The target is a DUF2239 family protein from Caulobacteraceae.

Target sequence: MTEASYSLFEGHHRLAQGEMAALAAVARAALARDPNTSFRVFDDVTGERVDLAMTPAPRSVGRPKLGVVAKEVSLLPRHWEWLAAQQGGPSAALRRLVETARRDPATVRKDALNAAYRFVGDMAGDLAGFEEASRALFGDDRDGFLAHTQDWPVDVRGQALRMLGWA

Starting minibinder sequence: HLSEEEKEELREEKEELVEEVEEQLEEVEEAYENGDITRPEYYYLAFNLKWLKKEIQKTYNKLLAQ

Co-folded model of the target and the binder:
């Protein structure tokens, strides 16, 4: 992933989309117009609400060392037995399974649904139709989502539709 | 090909995992009611737990159908 993409909201209106520095510029212009303006910023991929970085990020002290990180996991005895029999041993087998799972279209789709649900919960949780729209998201139901969000603010609905690939 | 004993073990594993997820869902709902988590956190956690429950049932039902 070479560049992160974010969306800047003032209330229910999307003021900008792009890199954080571009959003900061838009936010500064909006604050010059109305100093009481407040913003929400969302990661376009994860749906996570993030802080708007108004100042340049400090230079990191150096690039982290790339490589594996050891963590402890518990699996059933039959899982360990199977992993031990795989080419390269348990760690290599698990890495292959994880990379395969991460790229599986079903996993990619679930991640997109979850990201949209996070965004919608934050921005539309009090809007009429939210519970029905949420049920539609859980079922990957485009027609249900469209039917229950017709009266939502256009920029909020549009952001959710773009995240879901329903635009 | 699974024996009847192996099928019963899988059914028990499925029940244990589903019960564990349902307990976590109750904890999430209670945390939200008590104000311990935010509304977006509630929706995120509940979605993931319900999705996990669905995947457990799908996986084990497929194994039991062999």
């Amino acid at each position: 992933m070479t560049e992160a993409s974010y969306s800047l909201f003032e209330g229910h209106h999307r003021l900008a989309q792009g890199e954080m520095a571009a959003l900061a510029a838009v936010a500064r212009a909006a604050l010059a117009r109305d100093p009481n303006t407040s913003f929400r910023v969302f990661d376009d991929v994860t749906g996570e609400r993030v802080d708007l970085a108004m100042t340049p990020a400090p230079r990191s002290v150096g690039r982290p060392k790339l490589g594996v990180v050891a963590k402890e996991v518990s699996l059933l005895p039959r899982h360990w037995e199977w992993l031990a029999a795989q080419q390269g041993g348990p760690s290599a087998a698990l890495r292959r399974l994880v990379e395969t799972a991460r790229r599986d279209p079903a996993t990619v789709r679930k991640d997109a649904l979850n990201a949209a649900y996070r965004f919608v919960g934050d921005m539309a949780g009090d809007l009429a139709g939210f519970e029905e729209a949420s049920r539609a998201l859980f079922g990957d139901d485009r027609d249900g989502f469209l039917a229950h969000t017709q009266d939502w603010p256009v920029d909020v609905r549009g952001q959710a539709l773009r995240m879901l690939g329903w635009a | 090909h699974l024996s009847e004993e192996e099928k019963e073990e899988l059914r028990e594993e499925k029940e244990e995992l589903v019960e564990e997820v349902e307990e976590q869902l109750e904890e999430v709902e209670e945390a939200y009611e008590n104000g311990d988590i935010t509304r977006p956190e509630y929706y995120y956690l509940a979605f993931n737990l319900k999705w996990l429950k669905k995947e457990i049932q799908k996986t084990y039902n497929k194994l039991l159908a062999q």

All structures here, and the effects of all mutations, are computational predictions rather than measurements.

## Round 1: positions 39 and 47

Should the binder change from R to S at position 39 and F to L at position 47, predicted recognition of the target will deteriorate. In the starting design, our first working design, both sit on helix 2. R39 forms a salt bridge with target D126 and a hydrogen bond to the G125 backbone, while F47 rests against target L113, N114, Y117 and F138. Serine lacks the charge and leucine the broad ring, so either could explain why no reliable complex emerges.

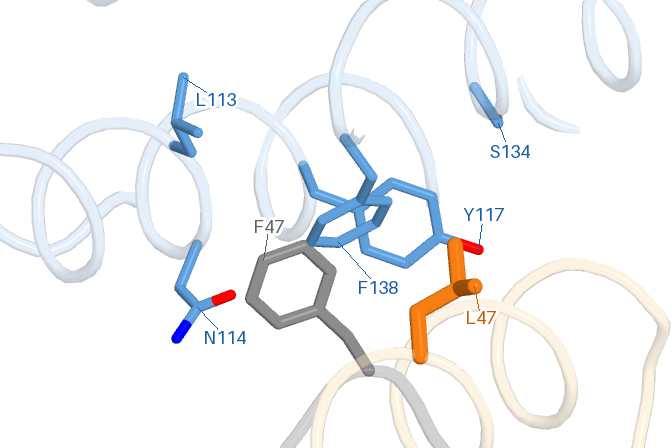
F to L at position 47 near target L113, Y117 and F138, with the old side chain gray, the new one orange and target residues blue. In every panel, a dashed line is a polar contact in that particular model; only those that persist from model to model count as bonds in the text.

## Round 2: positions 40 and 47

Think of P to H at position 40 with F to K at position 47 as a predicted downgrade to binding. Binder P40 had leaned on target D122, but the variant's placement is uncertain. Lysine may bring an unwelcome charge to the largely nonpolar patch beneath F47, though histidine could also contribute.

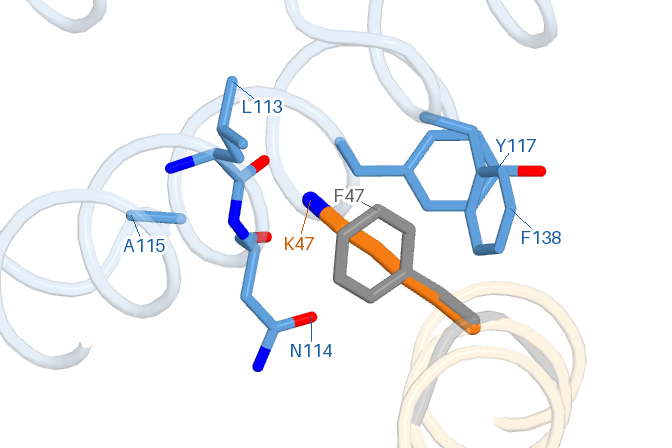
F to K at position 47, overlaid on the earlier pose, near target L113, Y117 and F138.

## Round 3: positions 13 and 47

Note: E to M at position 13 with F to P at position 47 is expected to leave binding about unchanged. The binder shifts. On helix 1, M13 meets target L76, and E9 takes over the salt bridge to target R78. P47 retains only target F138, while binder R39 switches to target E131. These new pairings may offset the lost ring, a surprise given how poorly proline suits helices. The working design stays.

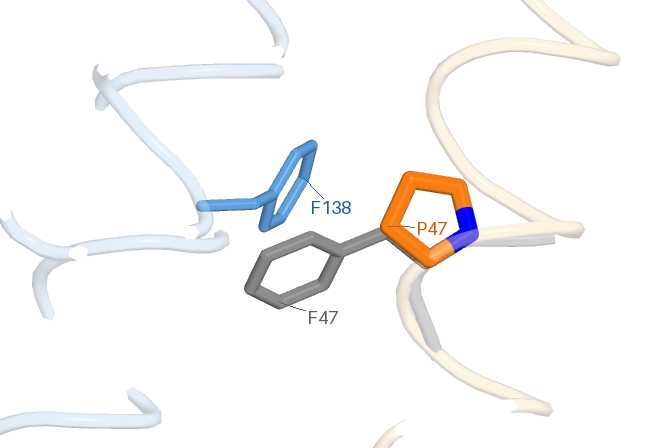
F to P at position 47 beside target F138, with the old binder overlaid on the new pose.

## Round 4: positions 44 and 51

Should Y to H at position 44 and W to M at position 51 be made, predicted recognition will deteriorate. Binder Y44 lay against target N114 and R118, and W51 against target K110 and F138. Shrinking both side chains may remove too much packing, but with no dependable pose this remains an inference.

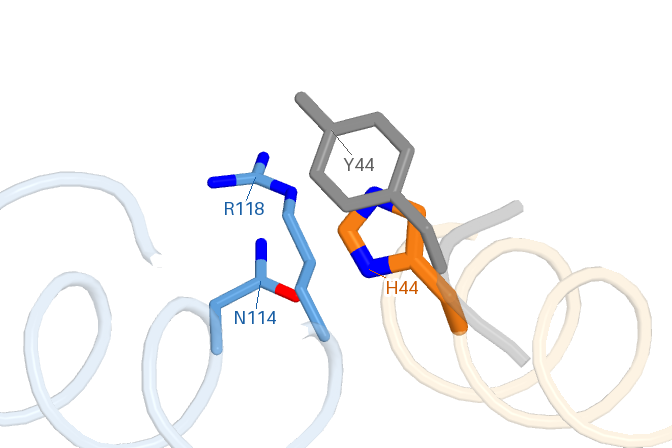
Y to H at position 44 near target N114 and R118.

## Round 5: positions 10 and 51

Think of L to Y at position 10 with W to R at position 51 as a downgrade to modelled binding. Binder L10 only grazed target R78. Replacing W51 puts a positive charge where a ring covered target K110, so repulsion is plausible, although no convincing complex is available to show it.

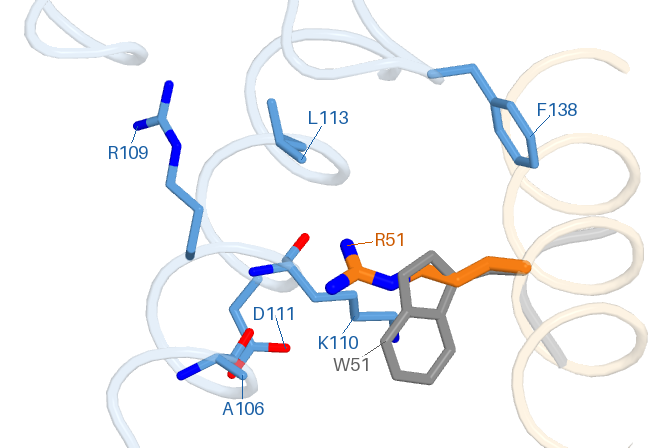
W to R at position 51, overlaid on the earlier pose, near target A106, K110 and F138.

## Round 6: positions 39 and 44

Note: R to Q at position 39 with Y to Q at position 44 is expected to leave the complex about as strong as before. The pose moves, and binder Q39 gives up the salt bridge to target D126. Binder Q44 hydrogen-bonds to target N114 and lies against Y117, while binder Y43 gains a hydrogen bond to target E131. These polar contacts may repay the losses. Neither mutation is kept.

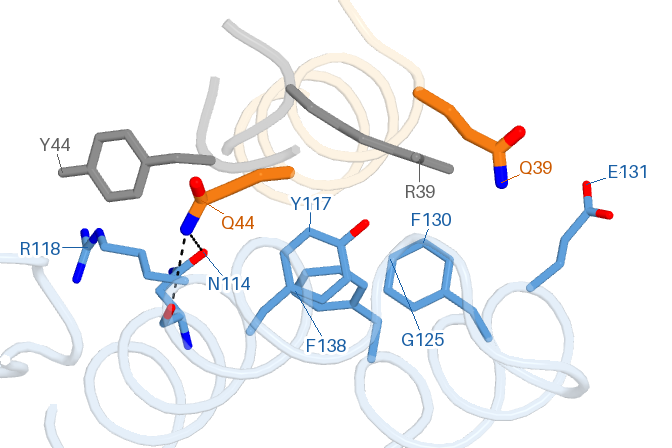
Y to Q at position 44 and R to Q at position 39 near target N114, Y117 and E131.

## Round 7: positions 41 and 51

Should E to Q at position 41 and W to F at position 51 be made, predicted recognition will improve greatly. Binder F51 keeps target K110 but exchanges F138 for A106. Q41 brushes target Y117, where E41 had no lasting contact. The binder resettles, with R39 moving from target D126 to E131 and P40 from target D122 to F130 and E131. The smaller ring may permit this seating, or losing the negative charge may favor it. Both mutations enter the working design.

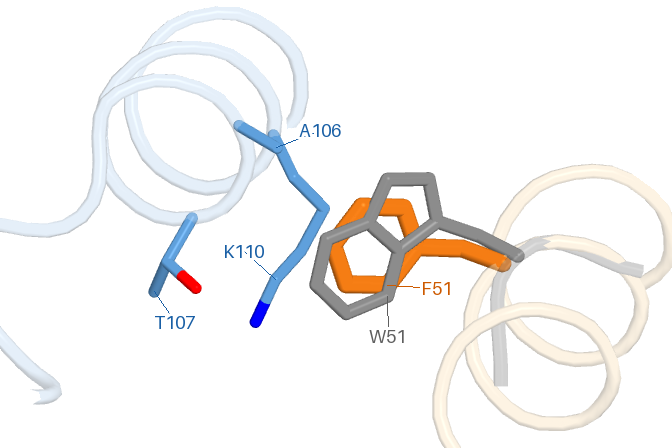
W to F at position 51 near target A106, T107 and K110, with the old binder overlaid on the new pose.

## Round 8: positions 44 and 48

Think of Y to D at position 44 with N to L at position 48 as a major predicted downgrade. Binder Y44 now spans target N114, Y117 and F138, and binder N48 hydrogen-bonds to N114. Short, charged aspartate is unlikely to cover that surface, and leucine's side chain cannot make the bond. No credible pose remains.

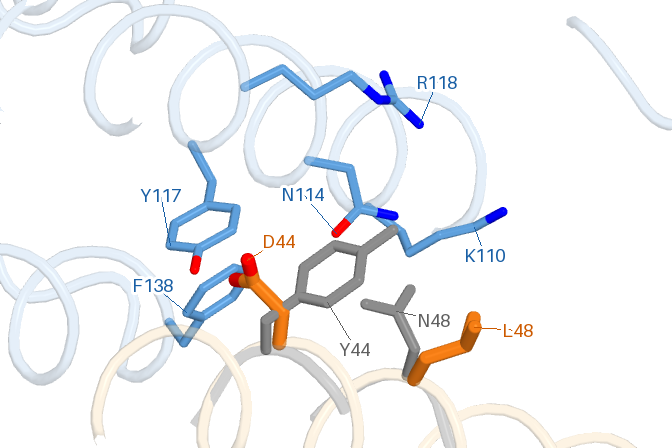
Y to D at position 44 and N to L at position 48, overlaid on the earlier pose, near target N114, Y117 and F138.

## Round 9: positions 10 and 40

Note: L to K at position 10 with P to F at position 40 is expected to weaken the complex sharply. Binder K10 brings a like charge close to target R78. F40 reaches target Y117 and G121 but leaves E131, while binder Y43 loses its packing on target S134 and Y44 on target F138. Repulsion and displaced packing probably outweigh the added contacts.

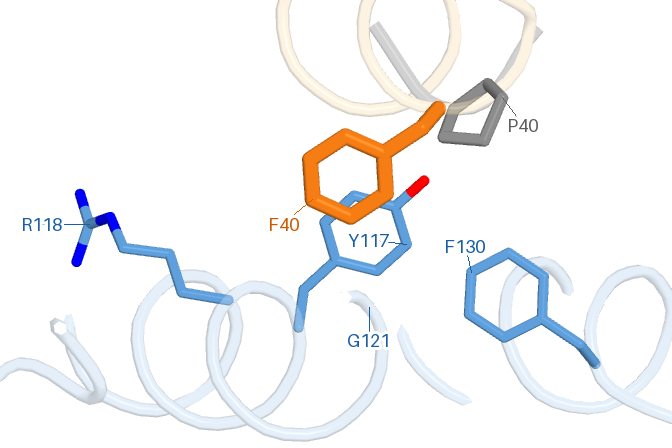
P to F at position 40 near target Y117, G121 and F130, with the old binder overlaid on the new pose.

## Round 10: positions 9 and 44

Should E to H at position 9 and Y to V at position 44 be made, predicted recognition will deteriorate severely. The variant has no trustworthy placement. Binder E9 had no stable contact, so suspicion falls on valine, which is probably too short to replace Y44 against target N114, Y117 and F138.

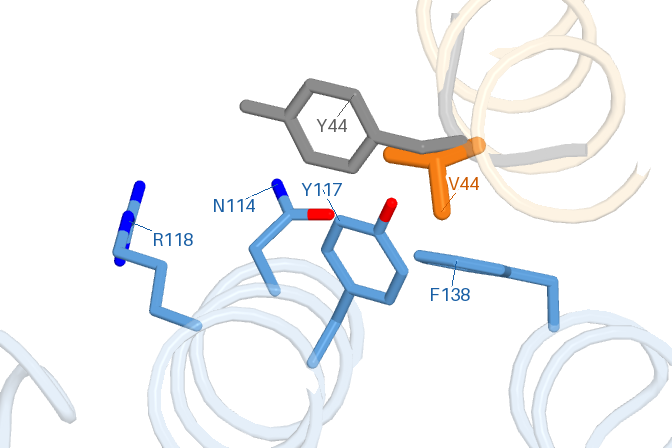
Y to V at position 44, overlaid on the earlier pose, near target N114, Y117 and F138.

## Round 11: positions 48 and 51

Think of N to F at position 48 with F to W at position 51 as a steep downgrade to predicted binding. Binder position 48 loses the amide that bonded to target N114, and a larger ring returns beside target A106 and K110. Enlarging both residues, a helical turn apart, may crowd the interface, though the pose is unresolved.

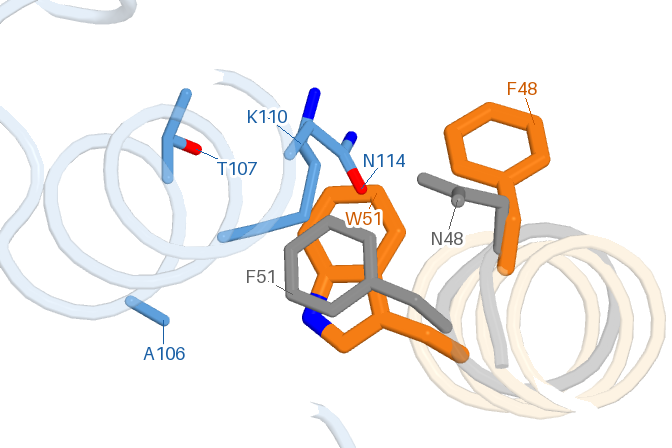
N to F at position 48 and F to W at position 51, overlaid on the earlier pose, near target A106, K110 and N114.

## Round 12: positions 13 and 51

Note: E to R at position 13 with F to R at position 51 is expected to weaken the complex greatly. Binder E13 paired with target R78, and F51 lay against target K110. Each mutation therefore sets a positive charge opposite another, a likely reason that no firm pose appears.

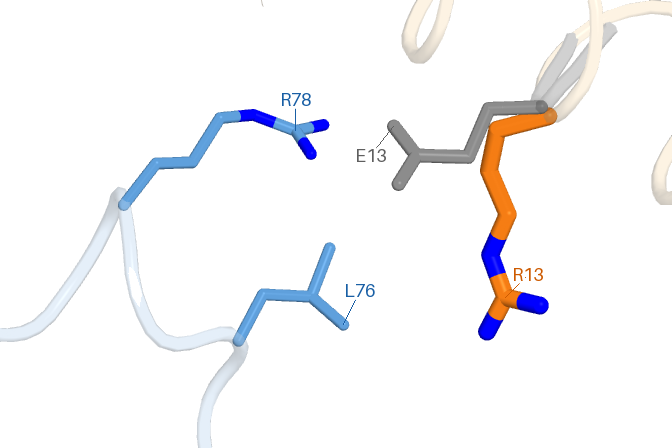
E to R at position 13, overlaid on the earlier pose, near target L76 and R78.

## Round 13: positions 43 and 51

Should Y to L at position 43 and F to W at position 51 be made, predicted recognition will deteriorate. Binder Y43 packed against target S134 and R135, whereas L43 only skims the surface. W51 keeps target K110 but loses A106, and binder F47 slips off target L113. Looser packing seems responsible. Since W51 still allows a pose here, F48 looks the likelier disruption in round 11.

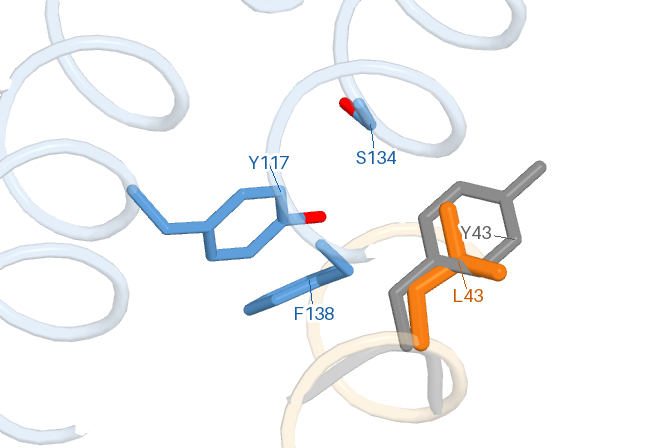
Y to L at position 43 near target Y117, S134 and F138, with the old binder overlaid on the new pose.

## Round 14: positions 41 and 48

Think of Q to F at position 41 with N to F at position 48 as a large predicted downgrade. Binder Q41 made only glancing contact with target Y117, while N48 bonded to target N114. Every replacement of N48 has now left the complex unresolved, suggesting that its small polar amide matters, although it has never changed alone.

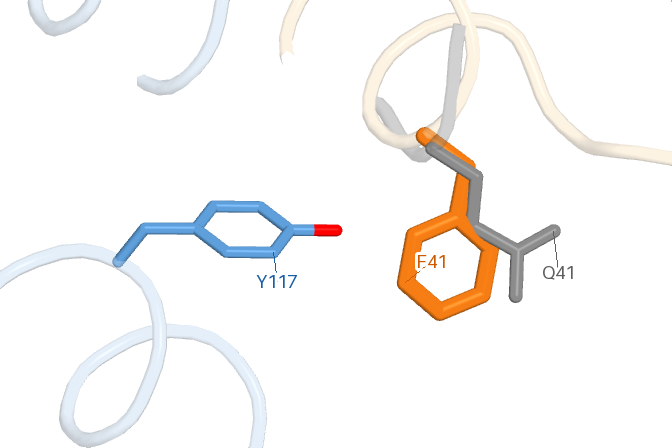
Q to F at position 41, overlaid on the earlier pose, beside target Y117.

## Round 15: positions 44 and 55

Note: Y to F at position 44 with E to M at position 55 is expected to strengthen the complex. Binder F44 keeps tyrosine's partners, target N114, Y117 and F138. Position 55 trades a faint contact with target T107 for one with the loop residue D104. Shedding a hydroxyl may make the ring easier to bury, or losing a negative charge near D104 may help. Both mutations join the working design.

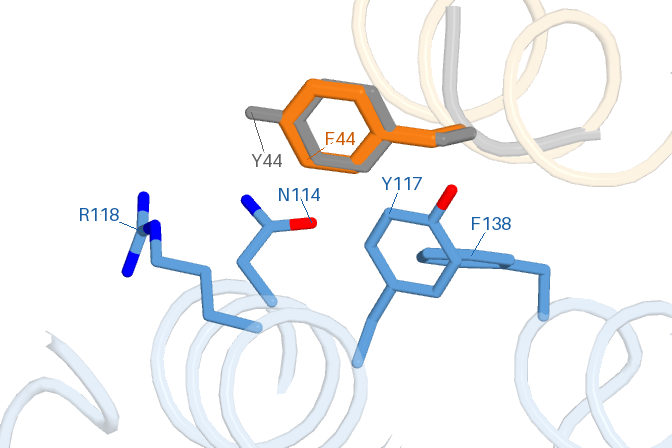
Y to F at position 44 near target N114, Y117 and F138.

## Round 16: positions 43 and 44

Should Y to Q at position 43 and F to Y at position 44 be made, predicted recognition will deteriorate. Binder Q43 hydrogen-bonds to the backbone of target R135 but gives up packing on S134 and F138. Y44 keeps the same neighbors as F44. The lost ring at 43 is the more visible cost, though the restored hydroxyl may also count.

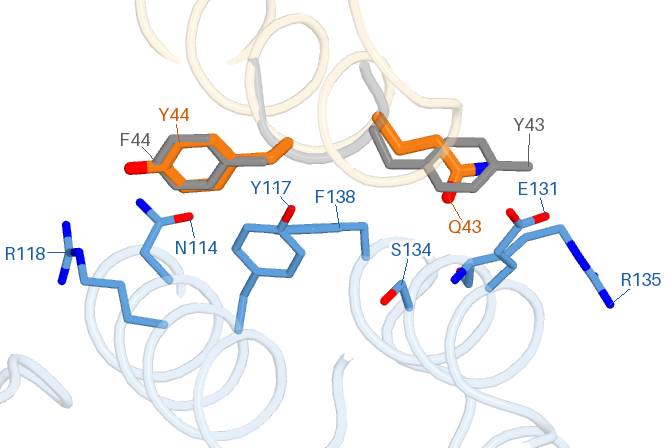
Y to Q at position 43 and F to Y at position 44 near target Y117, S134, R135 and F138.

## Round 17: positions 24 and 32

Think of Q to K at position 24 with Y to D at position 32 as a predicted upgrade to binding. Both lie on binder helix 1, without persistent target contact before or after, so contacts do not explain the gain. The working design takes both mutations.

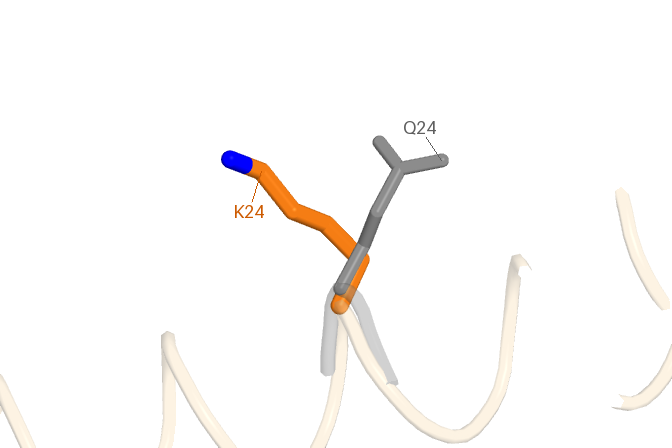
Q to K at position 24, with no target residue close enough to draw.

## Round 18: positions 5 and 64

Note: E to A at position 5 with L to I at position 64 is expected to leave binding essentially unchanged. These residues, near opposite ends of the binder, hold no steady contact with the target in either form. Neither mutation is retained.

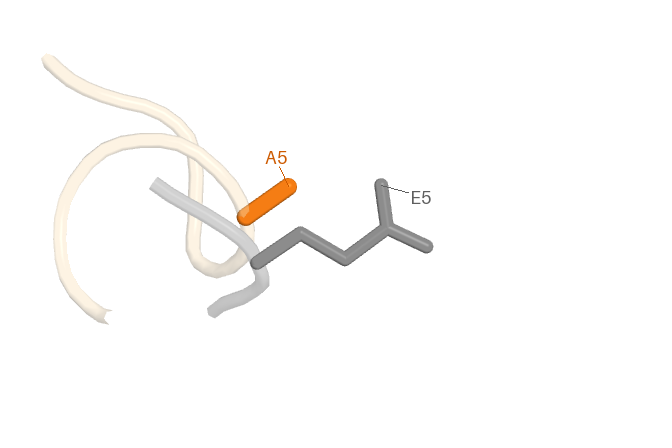
E to A at position 5, with no target residue close enough to draw.

## Round 19: positions 43 and 44

Should Y to R at position 43 and F to L at position 44 be made, predicted recognition will deteriorate markedly. Binder R43 gains a salt bridge to target E131 but sits near the positive R135. Both positions lose target F138, and binder P40 leaves target E131 and S134. The new salt bridge apparently cannot make up for the repulsion and lost aromatic packing.

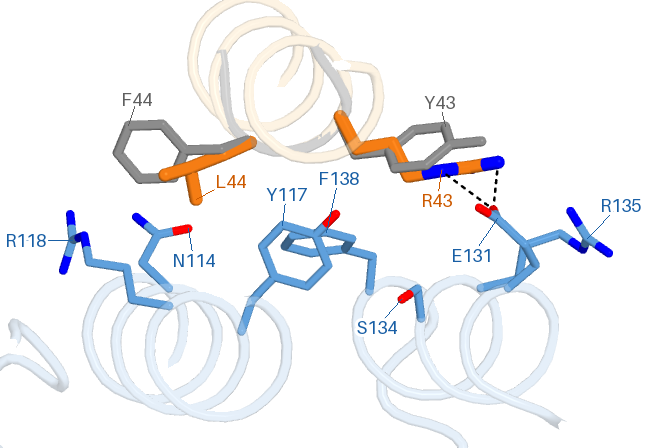
Y to R at position 43 and F to L at position 44 near target E131, R135 and F138, with the old binder overlaid on the new pose.

## What the predictions favor

The best design combines the mutations of rounds 7, 15 and 17. It has a confidently modelled interface and is predicted to bind far better than the start.

Final sequence: HLSEEEKEELREEKEELVEEVEEKLEEVEEADENGDITRPQYYFLAFNLKFLKKMIQKTYNKLLAQ

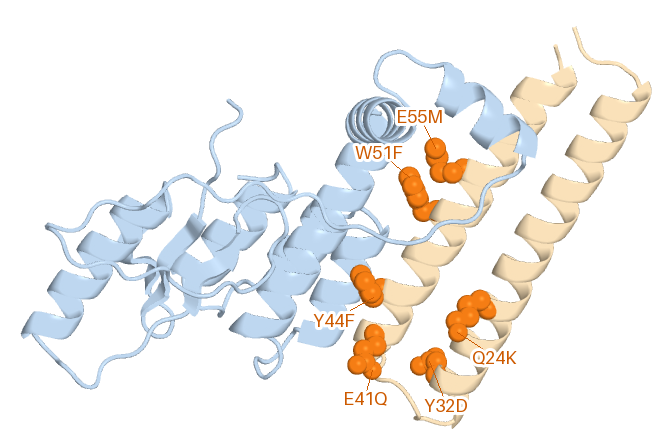
The final complex, with the target pale blue, the binder pale orange and side chains that differ from the start as orange spheres.

The predictions favor an aromatic face on binder helix 2, laid against the target's helices. Binder Y43 covers target S134, R135 and F138, and F44 covers target N114, Y117 and F138. Binder F47 meets target K110, L113 and F138, and F51 meets target A106 and K110. Rings are not the only option, since Q44 and P47 each appear in a roughly neutral variant with a shifted pose, but neither variant offers a gain.

Around this face, the predictions favor a compact proline at binder position 40, against target Y117, F130, E131 and S134, and asparagine at 48 to hydrogen-bond with target N114. Complementary charges complete the interface: binder R39 pairs with target E131, and binder E9 and E13 with target R78.

They disfavor positive charges at binder positions 10, 13, 43, 47 and 51, which lie near target R78, R135 or K110. They also argue against giving up the ring at 43, short side chains at 44 and hydrophobic replacements at 48. Because mutations always come in pairs, each preference is an inference from the pattern across rounds.